# Mutating an antibody against Ribonuclease G

Ribonuclease G is an RNA-cutting enzyme, here from Enterobacteriaceae. The target sequence, which may be a single domain of it, is: METVCYEIMREIVRVHHAYDSDRFLVYASPAVAEALKGEESHALAEVEIFVGKQVKVQVEPLYNQEQFDVVMM

The binder is an antibody Fv with a heavy chain (HC) and a light chain (LC), and it starts as: VH: QVQLQESGPGLVKPSETLSLTCTVSGGSIEQPIYYWGWIRQPPGKGLEWIGSIYFTGTAYYNPSLKSRVTISVDTSKNQFSLKMNSMTAADTAVYYCARILHRRDRVNPDRYLSVFAYWGQGTLVTVSS VL: QSALTQPPSVSGAPGQRVAISCTGSSALIGPGSYVHWYQQLPRTAPKLLIYGNDQRRSGVPDRFSGSQSGTSASLVITGLQPEDEADYFCQSFHSSSNINVFGTGTKVTVL

Computed backbone of the complex, before any changes:
Amino acid sequence: METVCYEIMREIVRVHHAYDSDRFLVYASPAVAEALKGEESHALAEVEIFVGKQVKVQVEPLYNQEQFDVVMM
Amino acid sequence: QVQLQESGPGLVKPSETLSLTCTVSGGSIEQPIYYWGWIRQPPGKGLEWIGSIYFTGTAYYNPSLKSRVTISVDTSKNQFSLKMNSMTAADTAVYYCARILHRRDRVNPDRYLSVFAYWGQGTLVTVSS
Amino acid sequence: QSALTQPPSVSGAPGQRVAISCTGSSALIGPGSYVHWYQQLPRTAPKLLIYGNDQRRSGVPDRFSGSQSGTSASLVITGLQPEDEADYFCQSFHSSSNINVFGTGTKVTVL
């Protein structure tokens, strides 16, 4: 759980300079999405500040806890 | 949460054009991991995929129907639509819209998960003079 | 051109096991594709049961299971219940042509 949240945040940081877009979309399992909005919300907020872009977290119920997507829009 | 609802006429005359709209609520249609699809089912028969569209407007169609089908998307209304020309009695069916999770597999990059996880309730379209 | 073939019907008594096959070309069923399974109760929309060959959707009883081997996929219902009487469809995606294909459908009858 926590490890996947850190993988998501690492991916955001890795790709943030690739495009001139306004925000990130993150698709994750219900449990991982809940963690990103709850216990990991402060870490995610620090990532938003670092990359200068908002991160919107969306739930994909068919994803297992290891599956996620980070998409710039 | 995400909900899809078909709307349009239940009766179409032979040779005329069917026009259906799917309204998406509980989520945005502008979602990079989904396609938006139309499927039909003649009474007592199986499911036939008609076509799918990405939110940017790229669409794919069943080859057997492609010559008379157009799918479009209106992101400002959170809707996508089906037009089917030259309707005949054989086109009488329940028409469904659906959201399709379309994902390349990480382990096998040539493999796609293309699954119809959310469906509208369906609308019966009868073609009758 | 591409088809997914299912038996038209299968039947079983309550508590028994039934299996539904889905066969097709190697482009539709094989290492490069996934098979999904849908249940359709009378006068309702299809509902996703099994995706990615063998993953149960949340809320689907564990008496439903899916598998894939060679150019064939299977949906198995163990402990058959009266409410399992429905039509069942397999589905896959032909990636090179961007075509979704539904199987011919199987009616499950509970005796």

The site combines a strand surface, including Leu25, Tyr27, Val71 and Met73, with a loop running from Glu60 toward Asp69. Numbering is sequential along each chain, and residues without an HC or LC label belong to the target.

All structures and outcomes here come from a prediction model, not from laboratory measurements. Each variant is compared with the parent, the best design so far.

## HC glutamine 31 to glutamate, HC proline 32 to tyrosine

HC Gln31 hydrogen-bonds to Tyr27 and rests against it, while HC Pro32 covers Leu25, Tyr27, Val71 and Met73. The variant is computed to be favorable and becomes the parent.

HC Glu31 keeps the hydrogen bond. HC Tyr32 covers the same four residues and adds a bond from its backbone to Tyr27, and the backbones of HC Arg104 and HC Arg106 now bond to Gln67. Tyrosine offers a broad ring and a backbone NH that proline lacks, which may help, though neither mutation is tested alone.

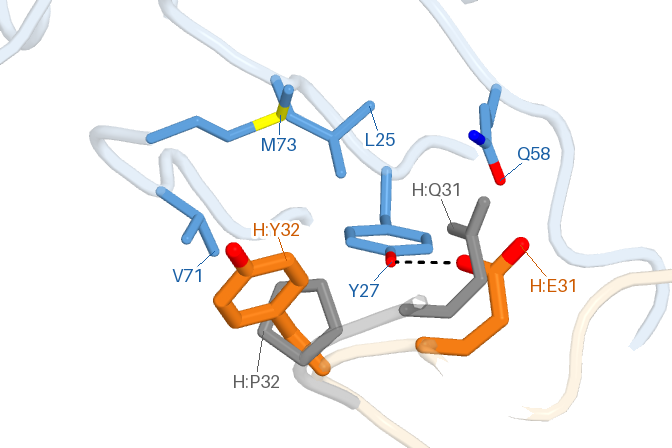
HC glutamine 31 to glutamate and proline 32 to tyrosine, with old side chains gray, new ones orange, and target residues including Leu25, Tyr27 and Met73 blue. Each close-up shows one of several predicted models, with close polar atoms joined by dashes; the description keeps to bonds found in a majority of the models.

## HC tyrosine 32 to isoleucine, HC leucine 101 to tyrosine

HC Tyr32 lies on the strands, and HC Leu101 sits against Glu60, Leu62 and Tyr63. This pair is computed to be strongly unfavorable, and the model cannot place the antibody reliably. Removing a ring from one patch while crowding another may spoil the fit.

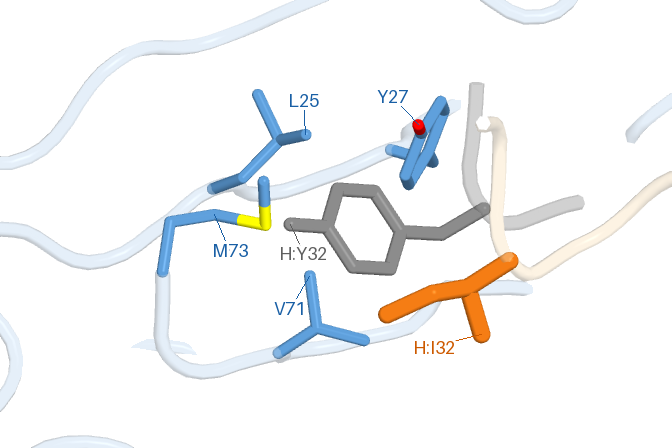
HC tyrosine 32 to isoleucine, beside Leu25, Tyr27, Val71 and Met73.

## HC isoleucine 33 to leucine, HC arginine 103 to phenylalanine

HC Ile33 touches Tyr27, Glu60 and Asp69, and HC Arg103 forms a salt bridge with Asp69. The result is computed to be unfavorable.

HC Leu33 trades Asp69 for Tyr63, while HC Phe103 leans on Tyr63 and Gln67. The Asp69 salt bridge disappears, as does one between HC Arg99 and Glu60. Leucine's different branching may fit less well, but the effects cannot be separated.

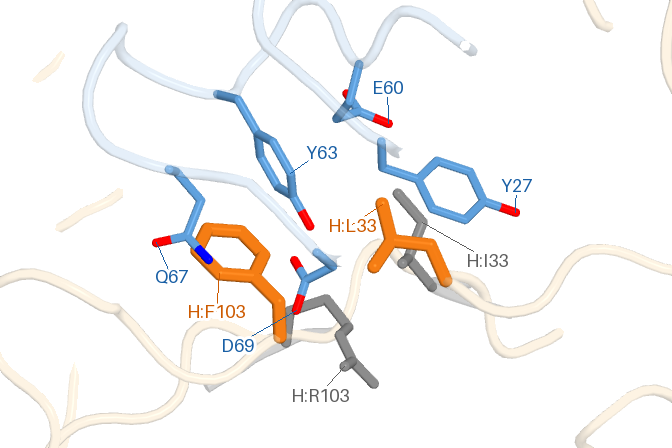
HC isoleucine 33 to leucine and arginine 103 to phenylalanine, near Tyr27, Tyr63 and Asp69.

## HC arginine 103 to leucine, LC tyrosine 51 to histidine

HC Arg103 pairs with Asp69, while the framework residue LC Tyr51 rests on Leu62 and bonds to its backbone. Replacing them is computed to be strongly unfavorable.

HC Leu103 meets Tyr63 and Asp69. LC His51 still touches Leu62 but loses the bond, perhaps because it is shorter. Hydrogen bonds from HC Arg104 and HC Arg106 to the target loop also vanish.

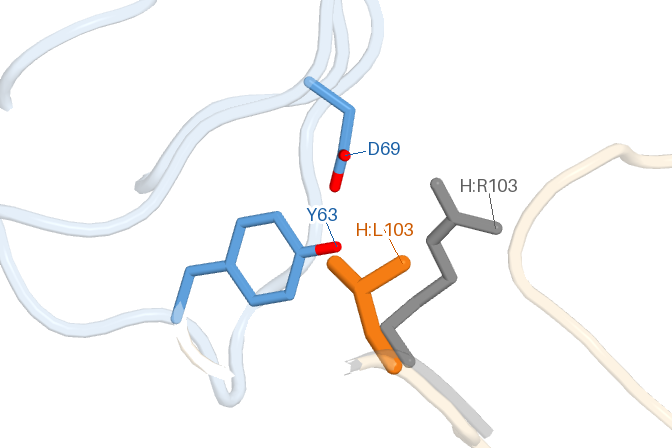
HC arginine 103 to leucine, with Tyr63 and Asp69.

## HC leucine 101 to glutamate, HC valine 107 to isoleucine

HC Leu101 contacts Glu60, Leu62 and Tyr63, and HC Val107 contacts Glu66. The variant is computed to be highly unfavorable, with no dependable pose. A negative charge beside Glu60 and the hydrophobic Leu62 is a plausible cause.

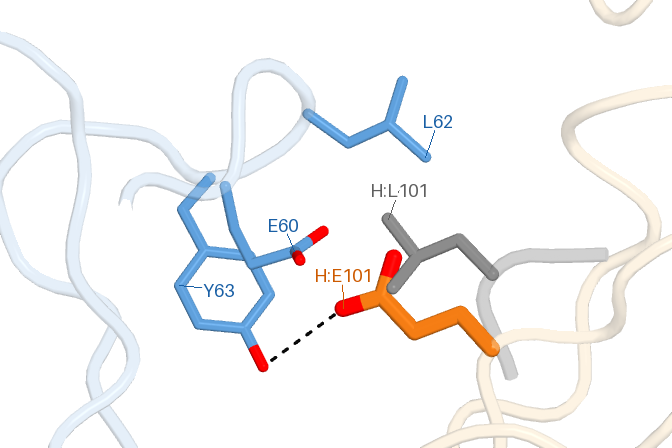
HC leucine 101 to glutamate, beside Glu60, Leu62 and Tyr63.

## HC isoleucine 33 to glutamine, HC tyrosine 34 to lysine

HC Ile33 spans Tyr27, Glu60 and Asp69, while HC Tyr34 touches and hydrogen-bonds to Glu60. Together the mutations are computed to be strongly unfavorable, leaving the complex uncertain. Lysine could in principle pair with Glu60, but two flexible polar chains may sacrifice too much packing.

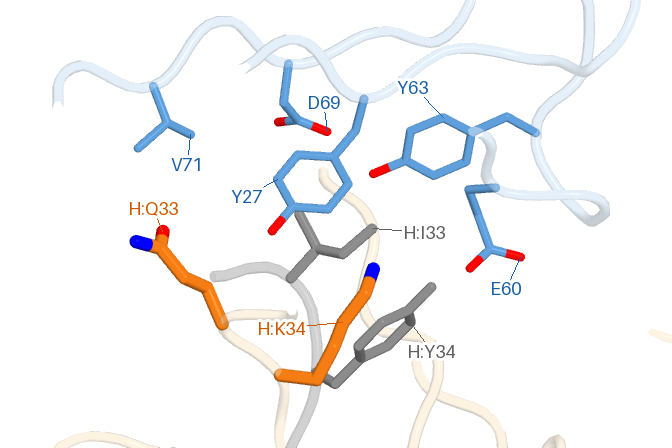
HC isoleucine 33 to glutamine and tyrosine 34 to lysine, overlaid on the parent's pose near Tyr27, Glu60 and Asp69.

## HC isoleucine 33 to asparagine, HC arginine 104 to glutamine

HC Ile33 sits between strands and loop, and HC Arg104 bonds to Gln67 through its backbone. This variant is also computed to be strongly unfavorable and has no reliable placement. HC position 33 may need a nonpolar side chain.

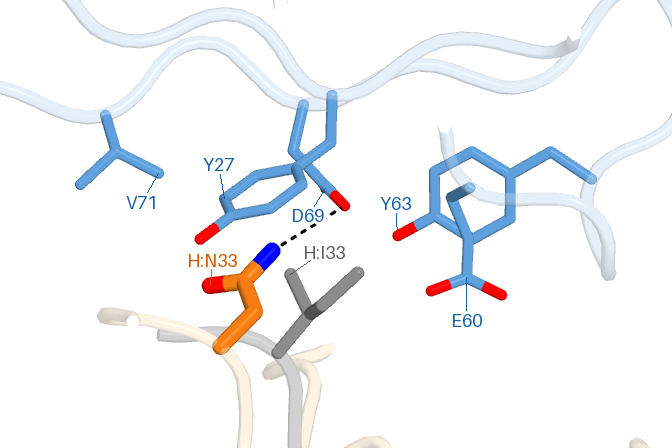
HC isoleucine 33 to asparagine, among Tyr27, Glu60, Tyr63 and Asp69.

## HC tyrosine 34 to histidine, HC arginine 106 to tryptophan

HC Tyr34 bonds to Glu60. HC Arg106 bonds to Gln67 and the Phe68 backbone, and lies against Phe68. The exchange is computed to be unfavorable.

HC His34 keeps its bond but loses its packing. HC Trp106 retains the Phe68 bond and settles against Tyr63 and Gln67. Both HC backbone bonds to Gln67 are lost, suggesting that the bulky ring displaces the antibody's loop.

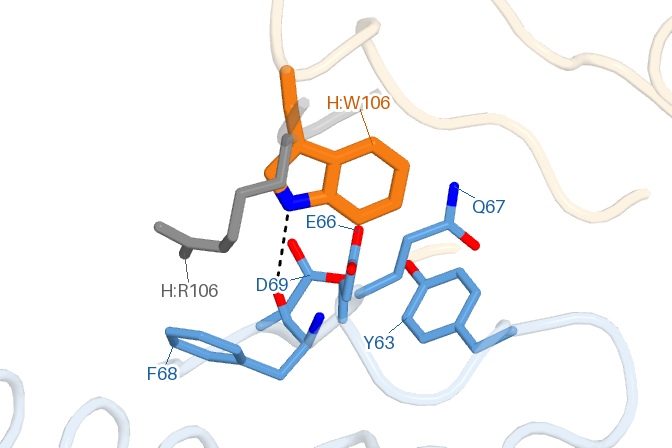
HC arginine 106 to tryptophan, with Tyr63, Gln67 and Phe68.

## HC tyrosine 34 to isoleucine, HC arginine 103 to tyrosine

Both original residues engage acids: HC Tyr34 bonds to Glu60, and HC Arg103 pairs with Asp69. The variant is computed to be favorable, and both mutations carry forward into the new parent.

HC Ile34 makes no consistent target contact. HC Tyr103 lies against Tyr63 and Gln67, and HC Ile33 now reaches Tyr63 too. The salt bridges to Asp69 and Glu60 are both gone. Packing around Tyr63 may outweigh them, although the earlier HC Phe103 touched the same residues in an unfavorable variant, so credit belongs to the pair.

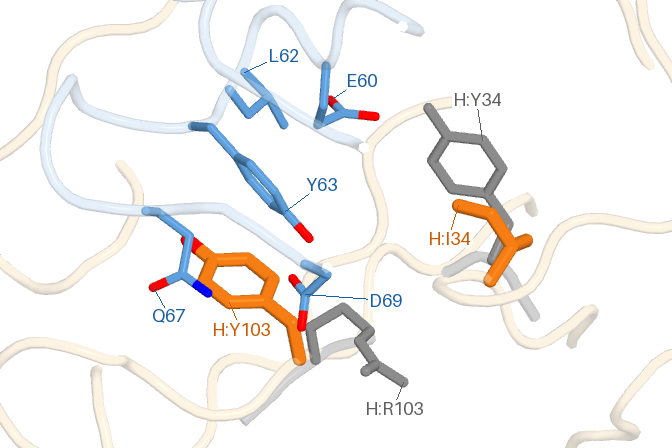
HC tyrosine 34 to isoleucine and arginine 103 to tyrosine, near Glu60, Tyr63, Gln67 and Asp69.

## HC arginine 106 to tyrosine, LC tyrosine 51 to lysine

HC Arg106 holds Gln67 and Phe68, and LC Tyr51 holds Leu62. Changing both is computed to be highly unfavorable, and no trustworthy pose emerges. The mutations may disrupt bonds to the target's backbone at both ends of its loop.

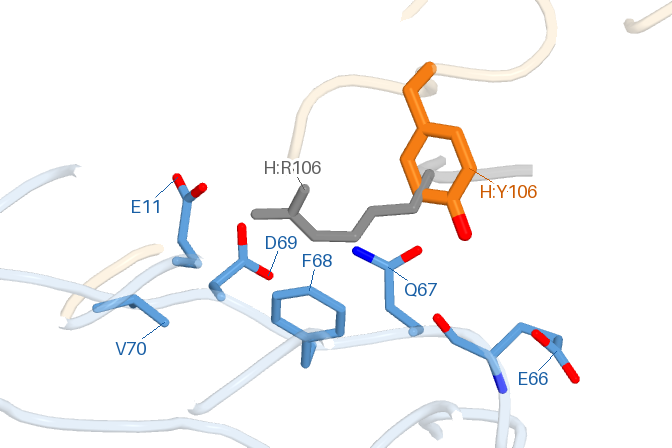
HC arginine 106 to tyrosine, overlaid on the parent's pose near Gln67 and Phe68.

## HC glutamate 31 to phenylalanine, LC tyrosine 51 to valine

In this parent, HC Glu31 bonds to Tyr27 and Gln58, and LC Tyr51 to the Leu62 backbone. The pair is computed to be strongly unfavorable, with the docking unresolved. Neither new side chain can hydrogen-bond, which likely contributes.

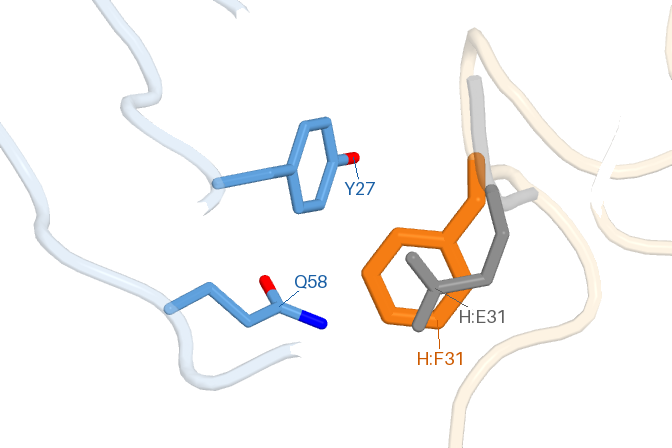
HC glutamate 31 to phenylalanine, beside Tyr27 and Gln58.

## HC isoleucine 33 to valine, HC arginine 104 to lysine

HC Ile33 touches Tyr27, Glu60, Tyr63 and Asp69, while the HC Arg104 backbone bonds to Gln67. These conservative mutations are computed to be strongly unfavorable. Without a reliable pose, contacts cannot explain why, though exact shape may matter here.

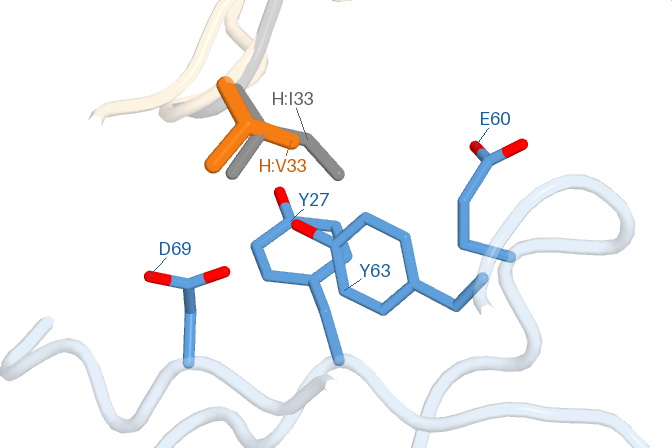
HC isoleucine 33 to valine, overlaid on the parent's pose among Tyr27, Glu60, Tyr63 and Asp69.

## HC tyrosine 103 to tryptophan, HC arginine 104 to tyrosine

HC Tyr103 rests on Tyr63 and Gln67, and HC Arg104 bonds to Gln67. The outcome is computed to be highly unfavorable, and the antibody's position is uncertain. Two adjacent large rings may be more than its loop can accommodate.

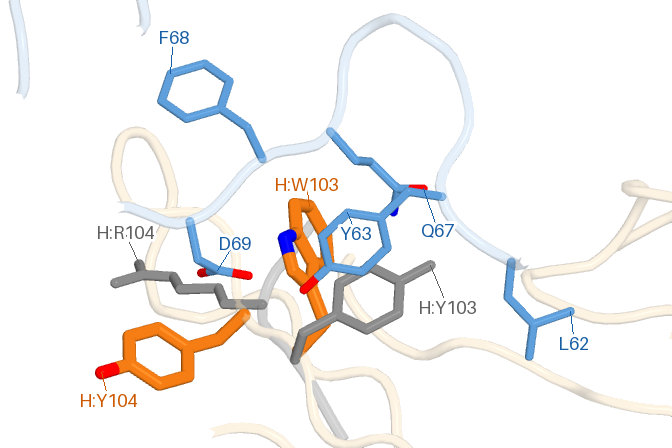
HC tyrosine 103 to tryptophan and arginine 104 to tyrosine, near Tyr63, Gln67 and Phe68.

## HC aspartate 105 to tyrosine, LC tyrosine 51 to phenylalanine

HC Asp105 only grazes Gln67, whereas LC Tyr51 touches and bonds to Leu62. This variant is computed to be strongly unfavorable and lacks a dependable pose. The missing LC hydroxyl is one suspect, but HC Asp105 may also help shape its own loop.

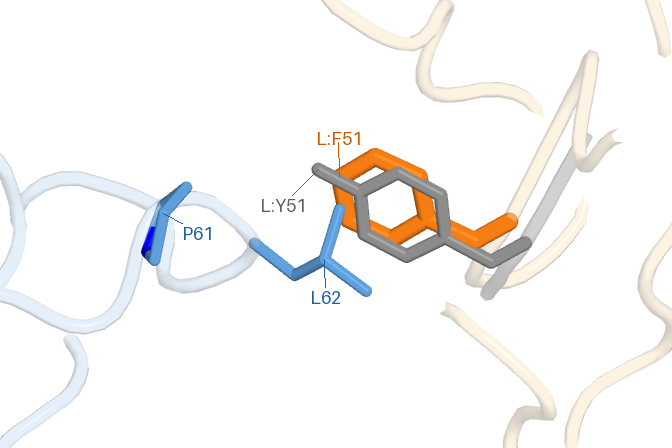
LC tyrosine 51 to phenylalanine, beside Pro61 and Leu62.

## HC leucine 101 to valine, HC arginine 104 to glutamine

HC Leu101 reaches Glu60, Leu62 and Tyr63, and HC Arg104 bonds to Gln67. The combination is computed to be unfavorable.

HC Gln104 preserves the backbone bond, but HC Val101 falls short of Tyr63. HC Glu31 loses its bond to Tyr27 and LC Tyr51 its bond to Leu62, hinting at a shift across the interface.

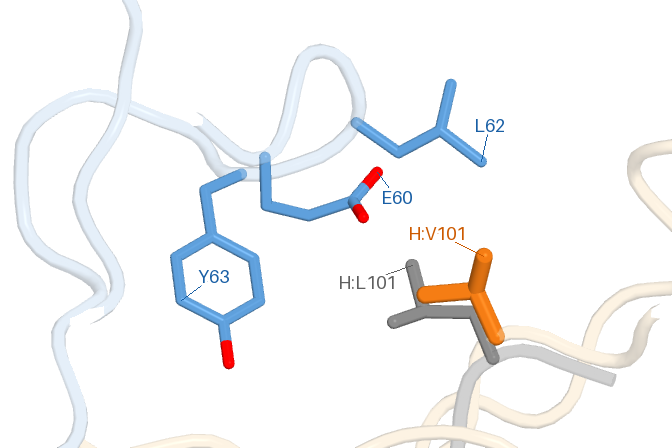
HC leucine 101 to valine, with Glu60, Leu62 and Tyr63.

## HC arginine 99 to tyrosine, HC valine 107 to proline

HC Arg99 now only brushes Glu60, and HC Val107 sits against Glu66. Mutating them is computed to be strongly unfavorable. The new residues make the same contacts, which leaves the result unexplained.

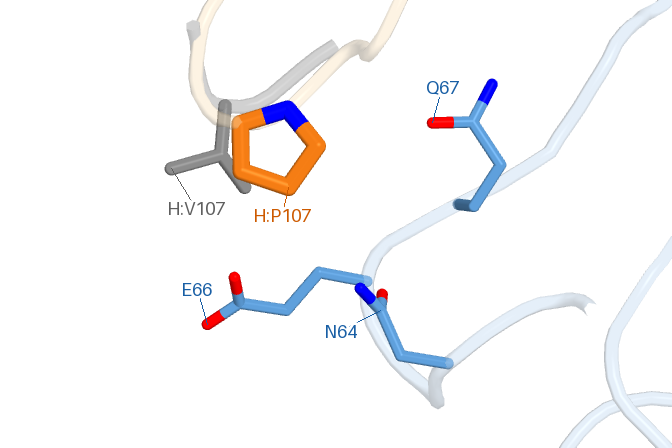
HC valine 107 to proline, near Asn64, Glu66 and Gln67.

## HC tyrosine 103 to phenylalanine, LC tyrosine 51 to asparagine

HC Tyr103 contacts Tyr63 and Gln67, and LC Tyr51 engages Leu62. The variant is computed to be highly unfavorable.

HC Phe103 keeps both contacts, but LC Asn51 scarcely reaches Leu62 and loses the hydrogen bond. LC Leu48 gains contact with Leu62, while HC Glu31 loses its Tyr27 bond. The shortened LC side chain seems the likelier cause, though it is not isolated.

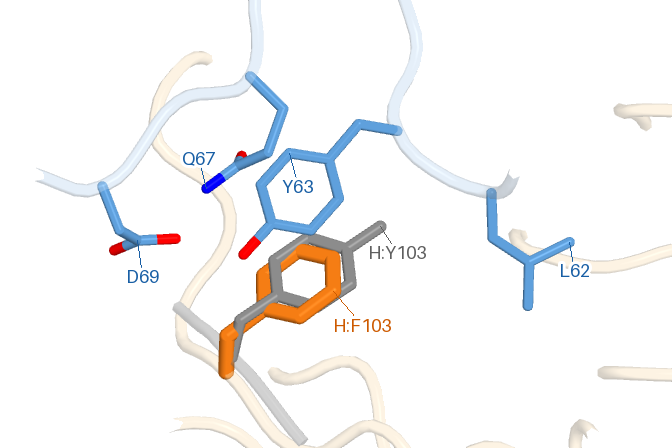
HC tyrosine 103 to phenylalanine, beside Tyr63 and Gln67.

## HC isoleucine 33 to tryptophan, HC arginine 106 to histidine

HC Ile33 nestles among Tyr27, Glu60, Tyr63 and Asp69, and HC Arg106 runs along Gln67 and Phe68. The pair is computed to be strongly unfavorable, with no convincing placement. Tryptophan may overfill its space, and histidine lacks arginine's reach.

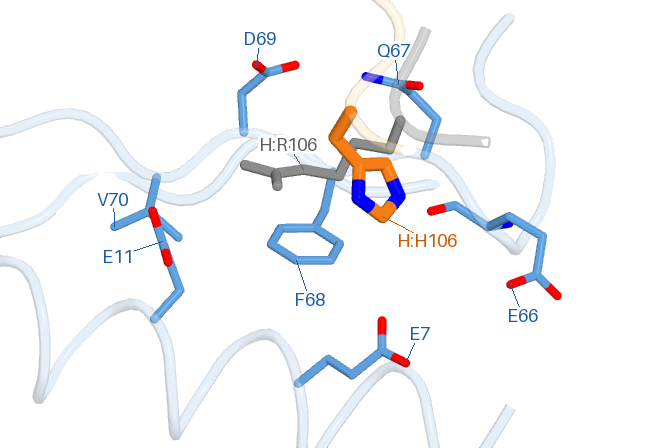
HC arginine 106 to histidine, overlaid on the parent's pose near Gln67 and Phe68.

## The resulting design

The best design overall carries four HC mutations: glutamine 31 to glutamate, proline 32 to tyrosine, tyrosine 34 to isoleucine and arginine 103 to tyrosine. It is computed to be favorable relative to the start, and its interface is confidently predicted.

Its sequence is: VH: QVQLQESGPGLVKPSETLSLTCTVSGGSIEEYIIYWGWIRQPPGKGLEWIGSIYFTGTAYYNPSLKSRVTISVDTSKNQFSLKMNSMTAADTAVYYCARILHYRDRVNPDRYLSVFAYWGQGTLVTVSS VL: QSALTQPPSVSGAPGQRVAISCTGSSALIGPGSYVHWYQQLPRTAPKLLIYGNDQRRSGVPDRFSGSQSGTSASLVITGLQPEDEADYFCQSFHSSSNINVFGTGTKVTVL

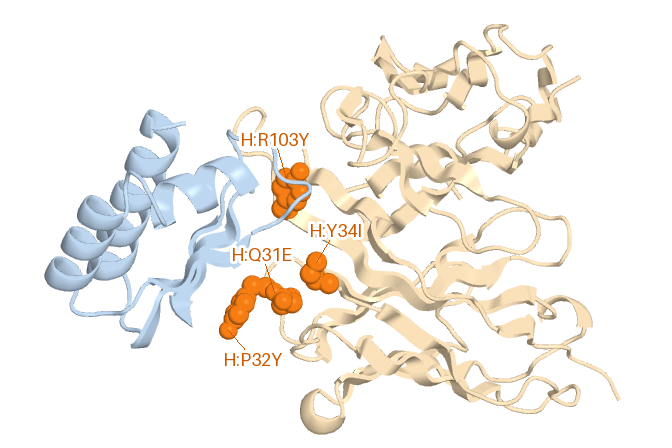
The final complex, with the target pale blue, the binder pale orange and the mutated side chains as orange spheres.

## What this target wants from a binder

Because mutations come in pairs, preferences at single positions are inferences. On the strands, the predictions favor a hydrogen-bonding HC Glu31 for Tyr27 and Gln58, an aromatic HC Tyr32 over the hydrophobic patch, and a branched, nonpolar HC Ile33 bridging to the loop.

Along that loop, they favor hydrophobic HC Leu101 and aromatic HC Tyr103 around Tyr63, the latter together with HC Ile34. HC Arg104 and HC Arg106 supply hydrogen bonds around Gln67 and Phe68, and HC Val107 rests on Glu66. LC Tyr51 offers Leu62 both a ring and a hydroxyl.

The salt bridges to Glu60 and Asp69 appear dispensable. The predictions argue against putting charge at HC position 101 or changing its size, and against replacing HC Ile33, HC Arg104, HC Arg106 or LC Tyr51, even with close chemical relatives.